# Designing a minibinder for a Helicobacter Spx/MgsR regulator

How does a small helical protein grip a surface that mixes positive charges, exposed backbone and nonpolar patches? That is the problem posed by this site on a Helicobacter transcriptional regulator of the Spx/MgsR family. All structures and binding effects described here are computed predictions rather than measurements.

Target: MKKCAKIYGIRNCGSVQKALKFLELANVRYDFIDFKLNPPSQADITRWCEIFGIESLLNSKGMTYKKLGLGKQNLNLEDKLKQIEQHPTLIKRPIIEIYETLDTKQPKEFLIGFDETKYKATFSDS

Starting binder: DEEERLRDDMLDLIFMIEMALRKARRGEMSEREMLEFIDYVAFAIPYLPRSRKRVARKRRRRNQ

Co-folded model of the target and the binder:
């Protein structure tokens, strides 16, 4: 069975470009979901936080994180999730949801950011 | 690296500008949101490259 993916982010971001190149070279079928056209919902963000954890989800090196001073604020988890919904650039990119087939309704694997070793392990077991 | 990080920061700024413009065109942007957007753009300005340093140096010499 060939895996397929949904990949979320901002298309021209460096990590997103690396991920897209990897998927194309590996012949993985994917849909790119642009945050600009399809901003993540509170439900999406909550689910991703449960999967990755809040520290892995946050783009702590980015300008938005620094501007909002999130590293200096003592926000609880609920308030951090509200900030992410209001500022999607806080989300580390890309997020990848991996499906076993095109008809599968629920993803089975998840990736965040670009990590070539993780991508090789994930997409080479066919 | 630092160059890729700077490029991504600029793309994040462009993203924020595009989202703000969409909201404004729909009449959905509050006064608070407009001020927050302006404050965000102002925060980003000091990260613009190099040509500012040269202009500032020329102004100081002329004012002597």
């Amino acid at each position: 069975m060939k895996k397929c993916a949904k990949i979320y982010g901002i298309r021209n971001c460096g990590s997103v470009q690396k991920a897209l190149k990897f998927l194309e070279l590996a012949n993985v079928r994917y849909d790119f979901i642009d945050f600009k056209l399809n901003p993540p919902s509170q439900a999406d963000i909550t689910r991703w936080c449960e999967i990755f954890g809040i520290e892995s989800l946050l783009n702590s090196k980015g300008m938005t994180y620094k501007k909002l001073g999130l590293g200096k604020q003592n926000l609880n988890l609920e308030d951090k999730l509200k900030q992410i919904e209001q500022h999607p650039t806080l989300i580390k990119r890309p997020i990848i949801e991996i499906y076993e087939t095109l008809d599968t309704k629920q993803p089975k694997e998840f990736l965040i950011g670009f990590d070539e070793t993780k991508y090789k392990a994930t997409f080479s077991d066919s | 690296d630092e160059e890729e990080r700077l490029r991504d920061d600029m793309l994040d700024l462009i993203f924020m500008i595009e989202m703000a413009l969409r909201k404004a065109r729909r009449g959905e942007m509050s006064e608070r949101e407009m001020l927050e957007f302006i404050d965000y753009v102002a925060f980003a300005i000091p990260y613009l490259p190099r040509s500012r340093k040269r202009v500032a140096r020329k102004r100081r010499r002329r004012n002597q």

Each round changes binder residues in the working design, the best so far, and the changes carry forward only if the variant ranks higher.

1. Problem: What do R5E, L11A and A24L do? In the binder's first helix, Arg5 touches target Lys61, Leu11 touches target Asn12, and Ala24 has no lasting contact. Solution: Predicted affinity is about the same. Ala11 still reaches Asn12, but Glu5 leaves Lys61 and some contacts elsewhere disappear, at no evident net cost.

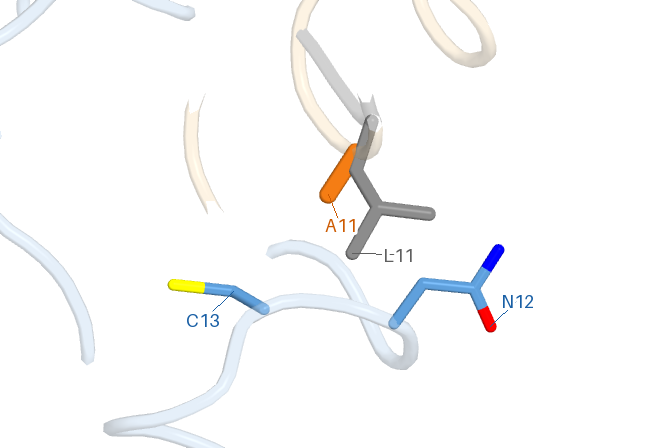
L11A beside target Asn12 and Cys13, with the old side chain gray, the new one orange and target residues blue. Throughout, dashed lines are the polar contacts of just the one model drawn; some don't hold up in repeat predictions, and the text doesn't count them.

2. Problem: Asp8 touches target Cys13 and hydrogen-bonds to the Gly14 backbone, while Arg22 bonds to the backbone of target Lys36. What follows from D8Y and R22N? Solution: Predicted binding is weaker. The binder cannot be placed reliably. Tyrosine may be too bulky so near the target backbone, though either change could be responsible.

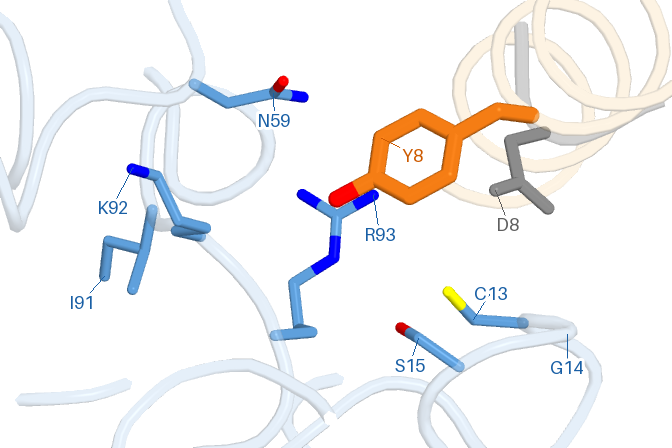
D8Y among target residues including Cys13, Gly14, Ser15 and Arg93.

3. Problem: With Arg5 against target Lys61 and Leu11 against target Asn12, how do R5Q and L11A fare? Solution: Predicted affinity increases, and both changes carry forward. Gln5 hydrogen-bonds to the Lys61 backbone, and Ala11 touches both Asn12 and Cys13. Since round 1 also includes Ala11, glutamine's amide is the likelier source, although A24L clouds that comparison.

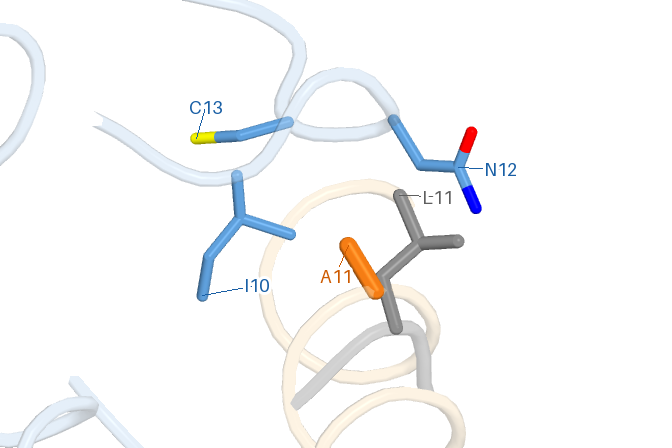
L11A with target Ile10, Asn12 and Cys13.

4. Problem: Asp12 touches target Thr89 and forms a salt bridge with Arg93. Phe43, in the binder's second helix, lies against target Lys66 and Lys67. What about D12N with F43D? Solution: The variant ranks lower. No dependable complex emerges, and losing the charge pair, the aromatic surface or both is a plausible cause.

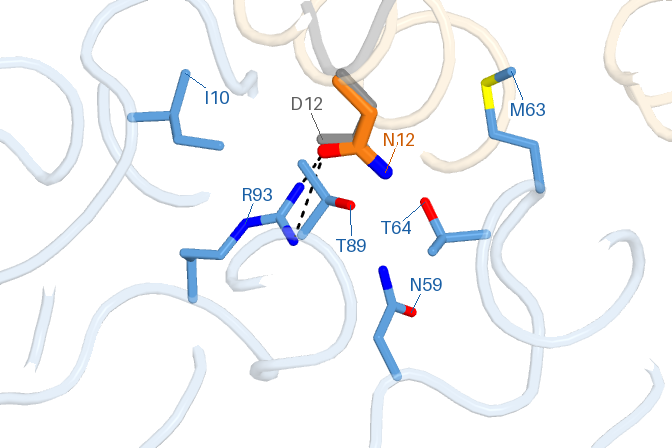
D12N near target Thr64, Thr89 and Arg93.

5. Problem: Arg7 grazes target Asn12, Gly14 and Gln17, and Arg22 bonds to the target's Lys36 backbone. What comes of R7Q and R22W? Solution: Predicted binding hardly moves. Gln7 settles against Gly14, while Trp22 makes no lasting contact. Either the lost hydrogen bond matters little or the effects cancel.

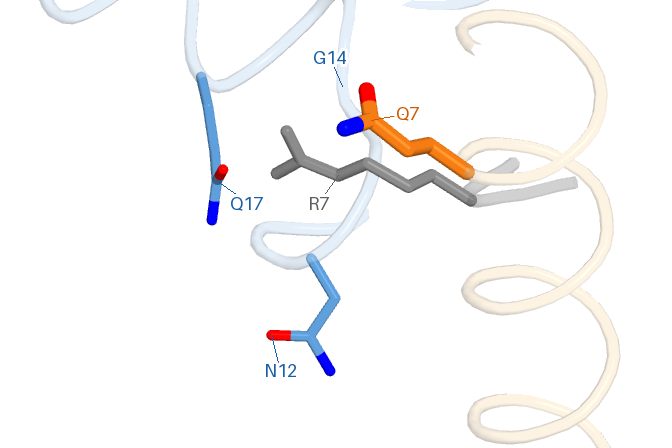
R7Q with target Asn12, Gly14 and Gln17.

6. Problem: Asp8 meets target Cys13 and Gly14, and Asp12 meets target Thr89 and Arg93. How do D8I and D12H compare? Solution: The predicted loss is large. The binder's position becomes uncertain. Isoleucine's side chain cannot hydrogen-bond and histidine has no negative charge, so polar anchors are probably lost at both positions.

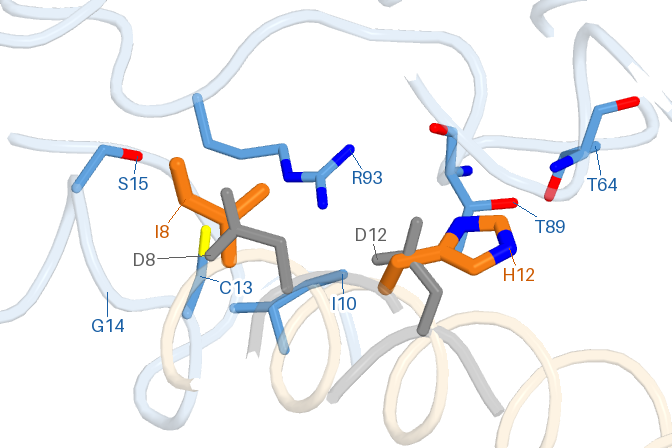
D8I and D12H laid onto the earlier design's pose, near target Cys13, Gly14, Thr89 and Arg93.

7. Problem: Glu4 pairs with target Lys18, Arg7 brushes the region around target Gly14, and Ala24 has no steady partner. What do E4I, R7M and A24L bring? Solution: The ranking is essentially unchanged. Ile4 rests against Lys18 and Met7 against Gly14, so nonpolar contact may offset the missing salt bridge.

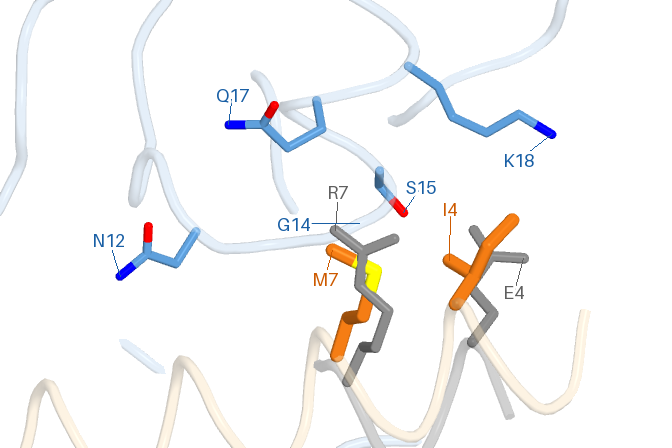
E4I and R7M near target Gly14, Ser15 and Lys18.

8. Problem: What happens with E2L, R7M and D8N? Glu2 has no lasting contact, Arg7 only skims the target, and Asp8 meets target Cys13 and the Gly14 backbone. Solution: Predicted affinity increases greatly, and this becomes the working design. Asn8 hydrogen-bonds to the backbones of target Gly14 and Ser15, Met7 touches Gly14, and Leu2 stays free. Binder Glu4 gains contact with Gly14 and Ser15, and Asp9 bonds to the target's Met63 backbone. An amide, which both donates and accepts hydrogen bonds, may suit the start of this target helix, but D8N is never tested alone.

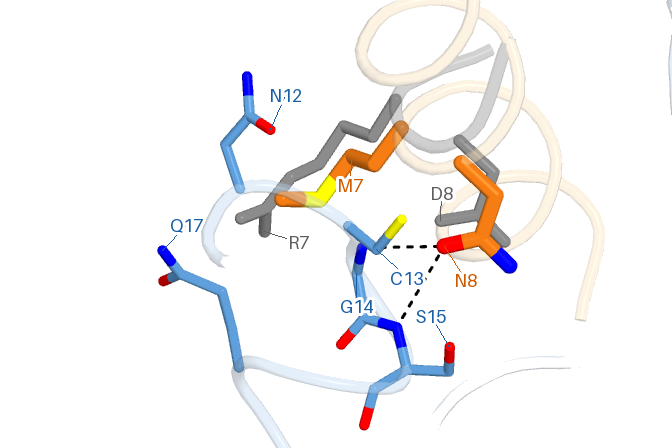
D8N and R7M near target Cys13, Gly14 and Ser15.

9. Problem: Glu4 now touches target Gly14 and Ser15 while pairing with Lys18, and Ala24 remains free. What do E4I and A24L do here? Solution: Predicted binding is much weaker. Ile4 touches Ser15 and Lys18, but that lysine loses its salt bridges to binder Glu4 and Asp1. Target Met63 also loses its Asp9 hydrogen bond and Phe43 contact. Both changes are tolerated in round 7, so the cost seems to depend on context.

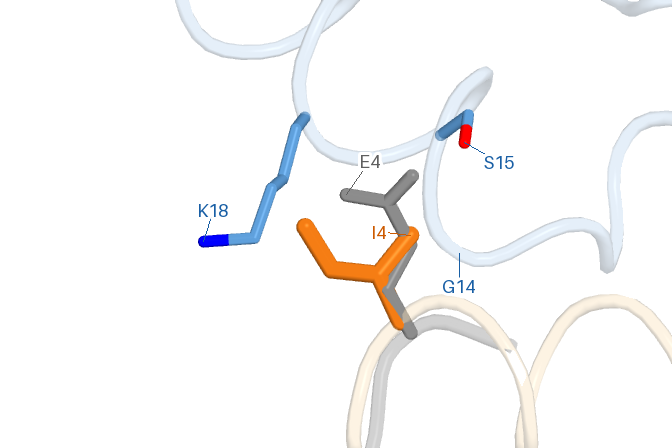
E4I with target Gly14, Ser15 and Lys18.

10. Problem: Gln5 bonds to the backbone of target Lys61, and Leu48 touches target Met63. How does Q5E with L48F rank? Solution: It ranks lower. Glu5 forms a salt bridge with Lys61 in place of the backbone bond, and Phe48 loses Met63. The new charge pair apparently fails to cover those losses.

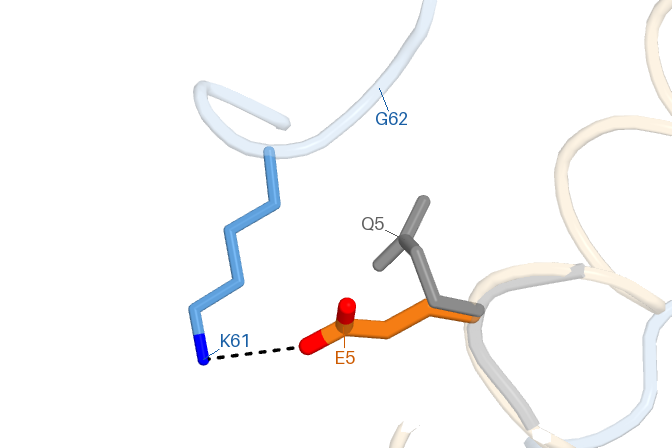
Q5E with target Lys61 and Gly62.

11. Problem: Glu4 pairs with target Lys18, and Arg22 bonds to the backbone of target Lys36. What is the effect of E4N and R22E? Solution: Predicted affinity decreases. Asn4 hydrogen-bonds to target Ser15 but leaves Lys18, Glu22 finds no partner, and Met7 slips off target Gly14. Reduced contact at both ends of the binder's helix may explain it.

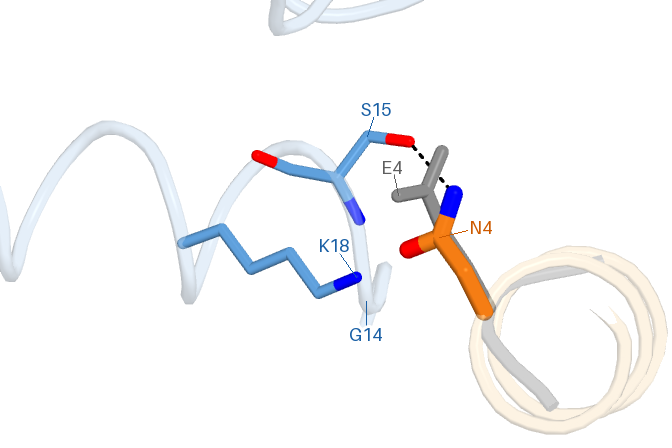
E4N with target Gly14, Ser15 and Lys18.

12. Problem: Leu13 grazes target Met63, and Glu18 forms a salt bridge with target Lys36. What do L13F and E18Y yield? Solution: The variant is expected to be a much weaker binder. Tyr18 touches Lys36 without a charge pair. Phe13 still only grazes Met63, which loses its Asp9 hydrogen bond and its contacts with binder Tyr40 and Phe43. The added ring may disturb that cluster.

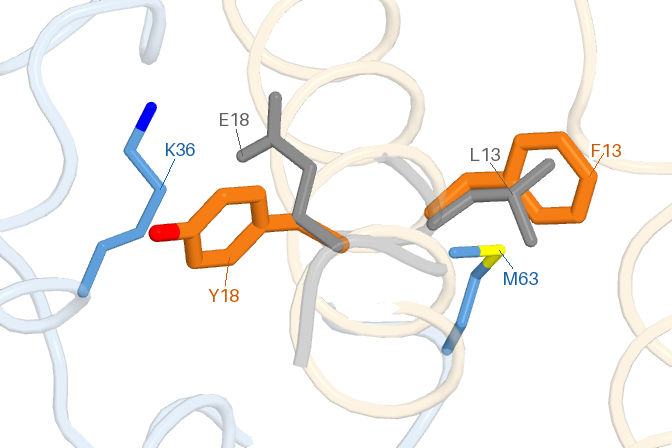
E18Y and L13F with target Lys36 and Met63.

13. Problem: Glu4 meets target Gly14, Ser15 and Lys18, whereas Pro49 has no lasting contact. What about E4I with P49K? Solution: There is a predicted gain, and both changes are kept. Ile4 touches the same target residues and Lys49 none, while binder Asp1 and Asp39 lose salt bridges. These contacts do not explain the gain. The contrast with round 9 suggests that replacing proline may steady the second helix, though A24L is also absent here.

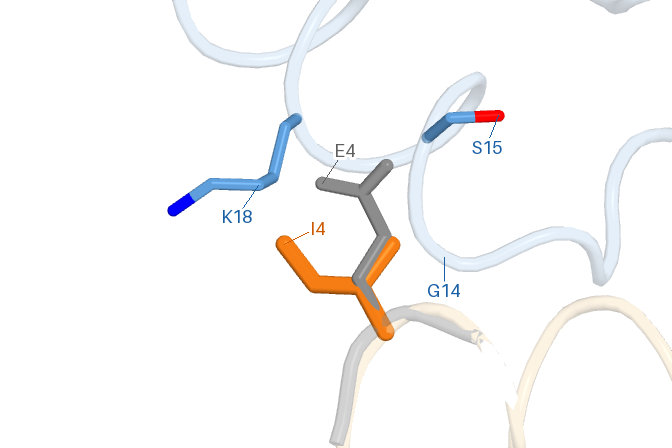
E4I beside target Gly14, Ser15 and Lys18.

14. Problem: Asn8 bonds to the target backbone at Gly14 and Ser15, and Phe43 covers target Met63, Lys66 and Lys67. Where do N8F and F43K lead? Solution: Predicted affinity decreases sharply. No reliable placement is found. Phenylalanine cannot supply the amide's hydrogen bonds, and Lys43 may be repelled by the target's lysines.

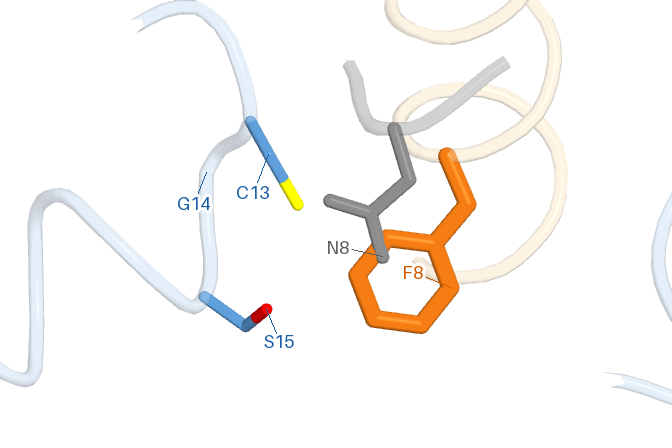
N8F with target Cys13, Gly14 and Ser15.

15. Problem: Met7 touches target Gly14, and Glu18 pairs with target Lys36. What results from M7R and E18A? Solution: Predicted binding stays about level. Arg7 keeps Gly14 and bonds to the target's Asn12 backbone, while Ala18 scarcely reaches Lys36. The salt bridge looks dispensable, unless Arg7 compensates.

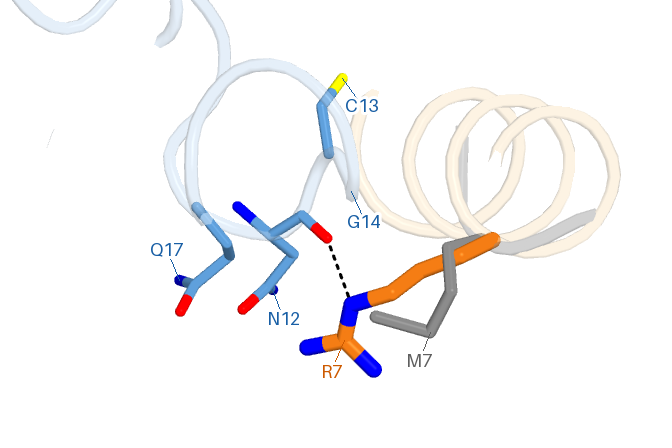
M7R with target Asn12, Cys13, Gly14 and Gln17.

16. Problem: Glu18 pairs with target Lys36, while Phe43 and Tyr47 lie over target Met63 and Lys66. How do E18D, F43Y and Y47F fare? Solution: The variant ranks about the same. Asp18 keeps the salt bridge and both rings stay on Met63, although Tyr43 leaves Lys66. Chemical class seems to matter more here than exact identity.

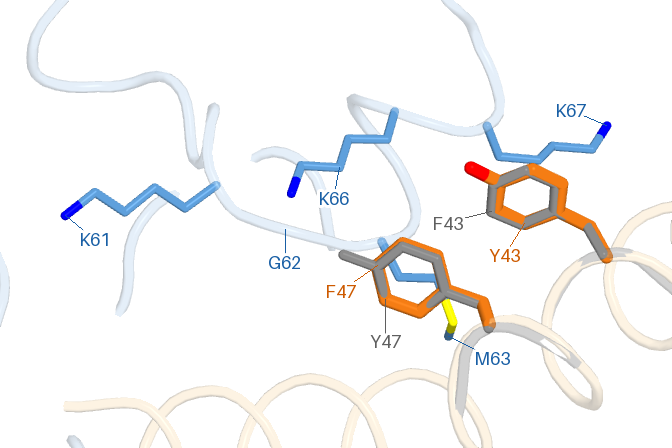
F43Y and Y47F near target Met63, Lys66 and Lys67.

17. Problem: Ile4 touches target Gly14, Ser15 and Lys18, Gln5 bonds to the target's Lys61 backbone, and Met29 sits free in the binder's loop. What do I4E, Q5E and M29I do? Solution: There is no clear predicted gain or loss. Glu4 and Asp1 pair with Lys18, Glu5 pairs with Lys61, and Ile29 stays free. Such salt bridges may add little because water competes for the charges.

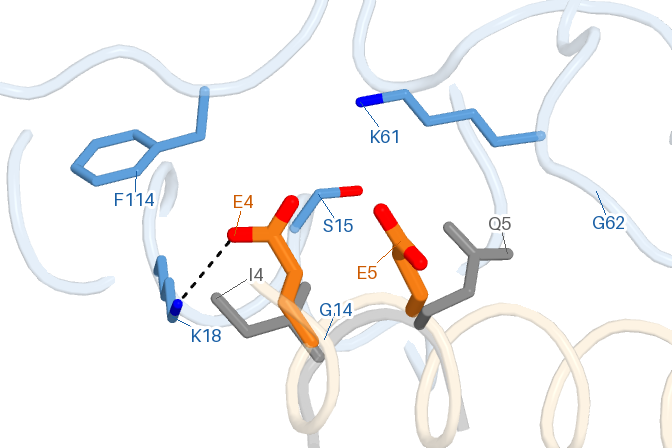
I4E and Q5E near target Gly14, Ser15, Lys18 and Lys61.

The best design overall comes from round 13. It carries E2L, E4I, R5Q, R7M, D8N, L11A and P49K, has a confidently modelled interface, and is expected to be a much stronger binder than the start.

Final binder: DLEIQLMNDMADLIFMIEMALRKARRGEMSEREMLEFIDYVAFAIPYLKRSRKRVARKRRRRNQ

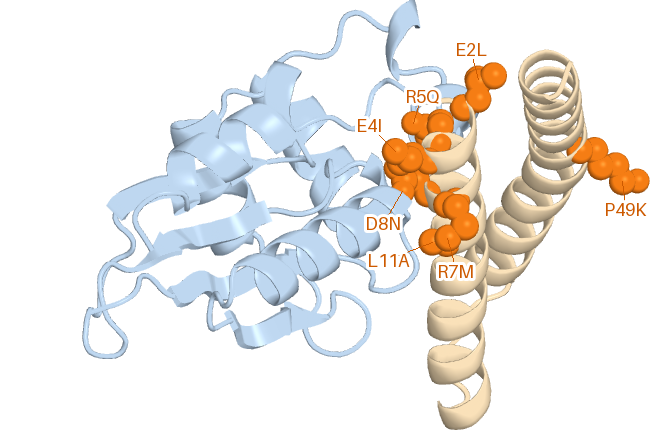
The final complex, with the target pale blue, the binder pale orange and side chains that differ from the start as orange spheres.

What, then, does this target want? Along the binder's first helix, the predictions favor amides that reach target backbone: Asn8 at Gly14 and Ser15, and, less decisively, Gln5 at Lys61. They also favor keeping Asp12 opposite target Arg93. Binder Phe15 nestles among target Ile10, Phe35, Lys36, Pro88 and Thr89, though it is never varied. On the second helix, they favor aromatic rings at 43 and 47, which join Tyr40, Ala44 and Leu48 around target Met63, and possibly lysine over proline at 49. Positions 7 and 18 accept several side chains, while position 4 takes isoleucine or glutamate depending on context.

Because every round combines changes, the warnings are inferences. The predictions disfavor bulky side chains at 8, loss of the acid at 12, charge at 43, and phenylalanine at 13 or 48. Although the site is rich in lysine, adding acids to the binder brings no predicted gain in these rounds.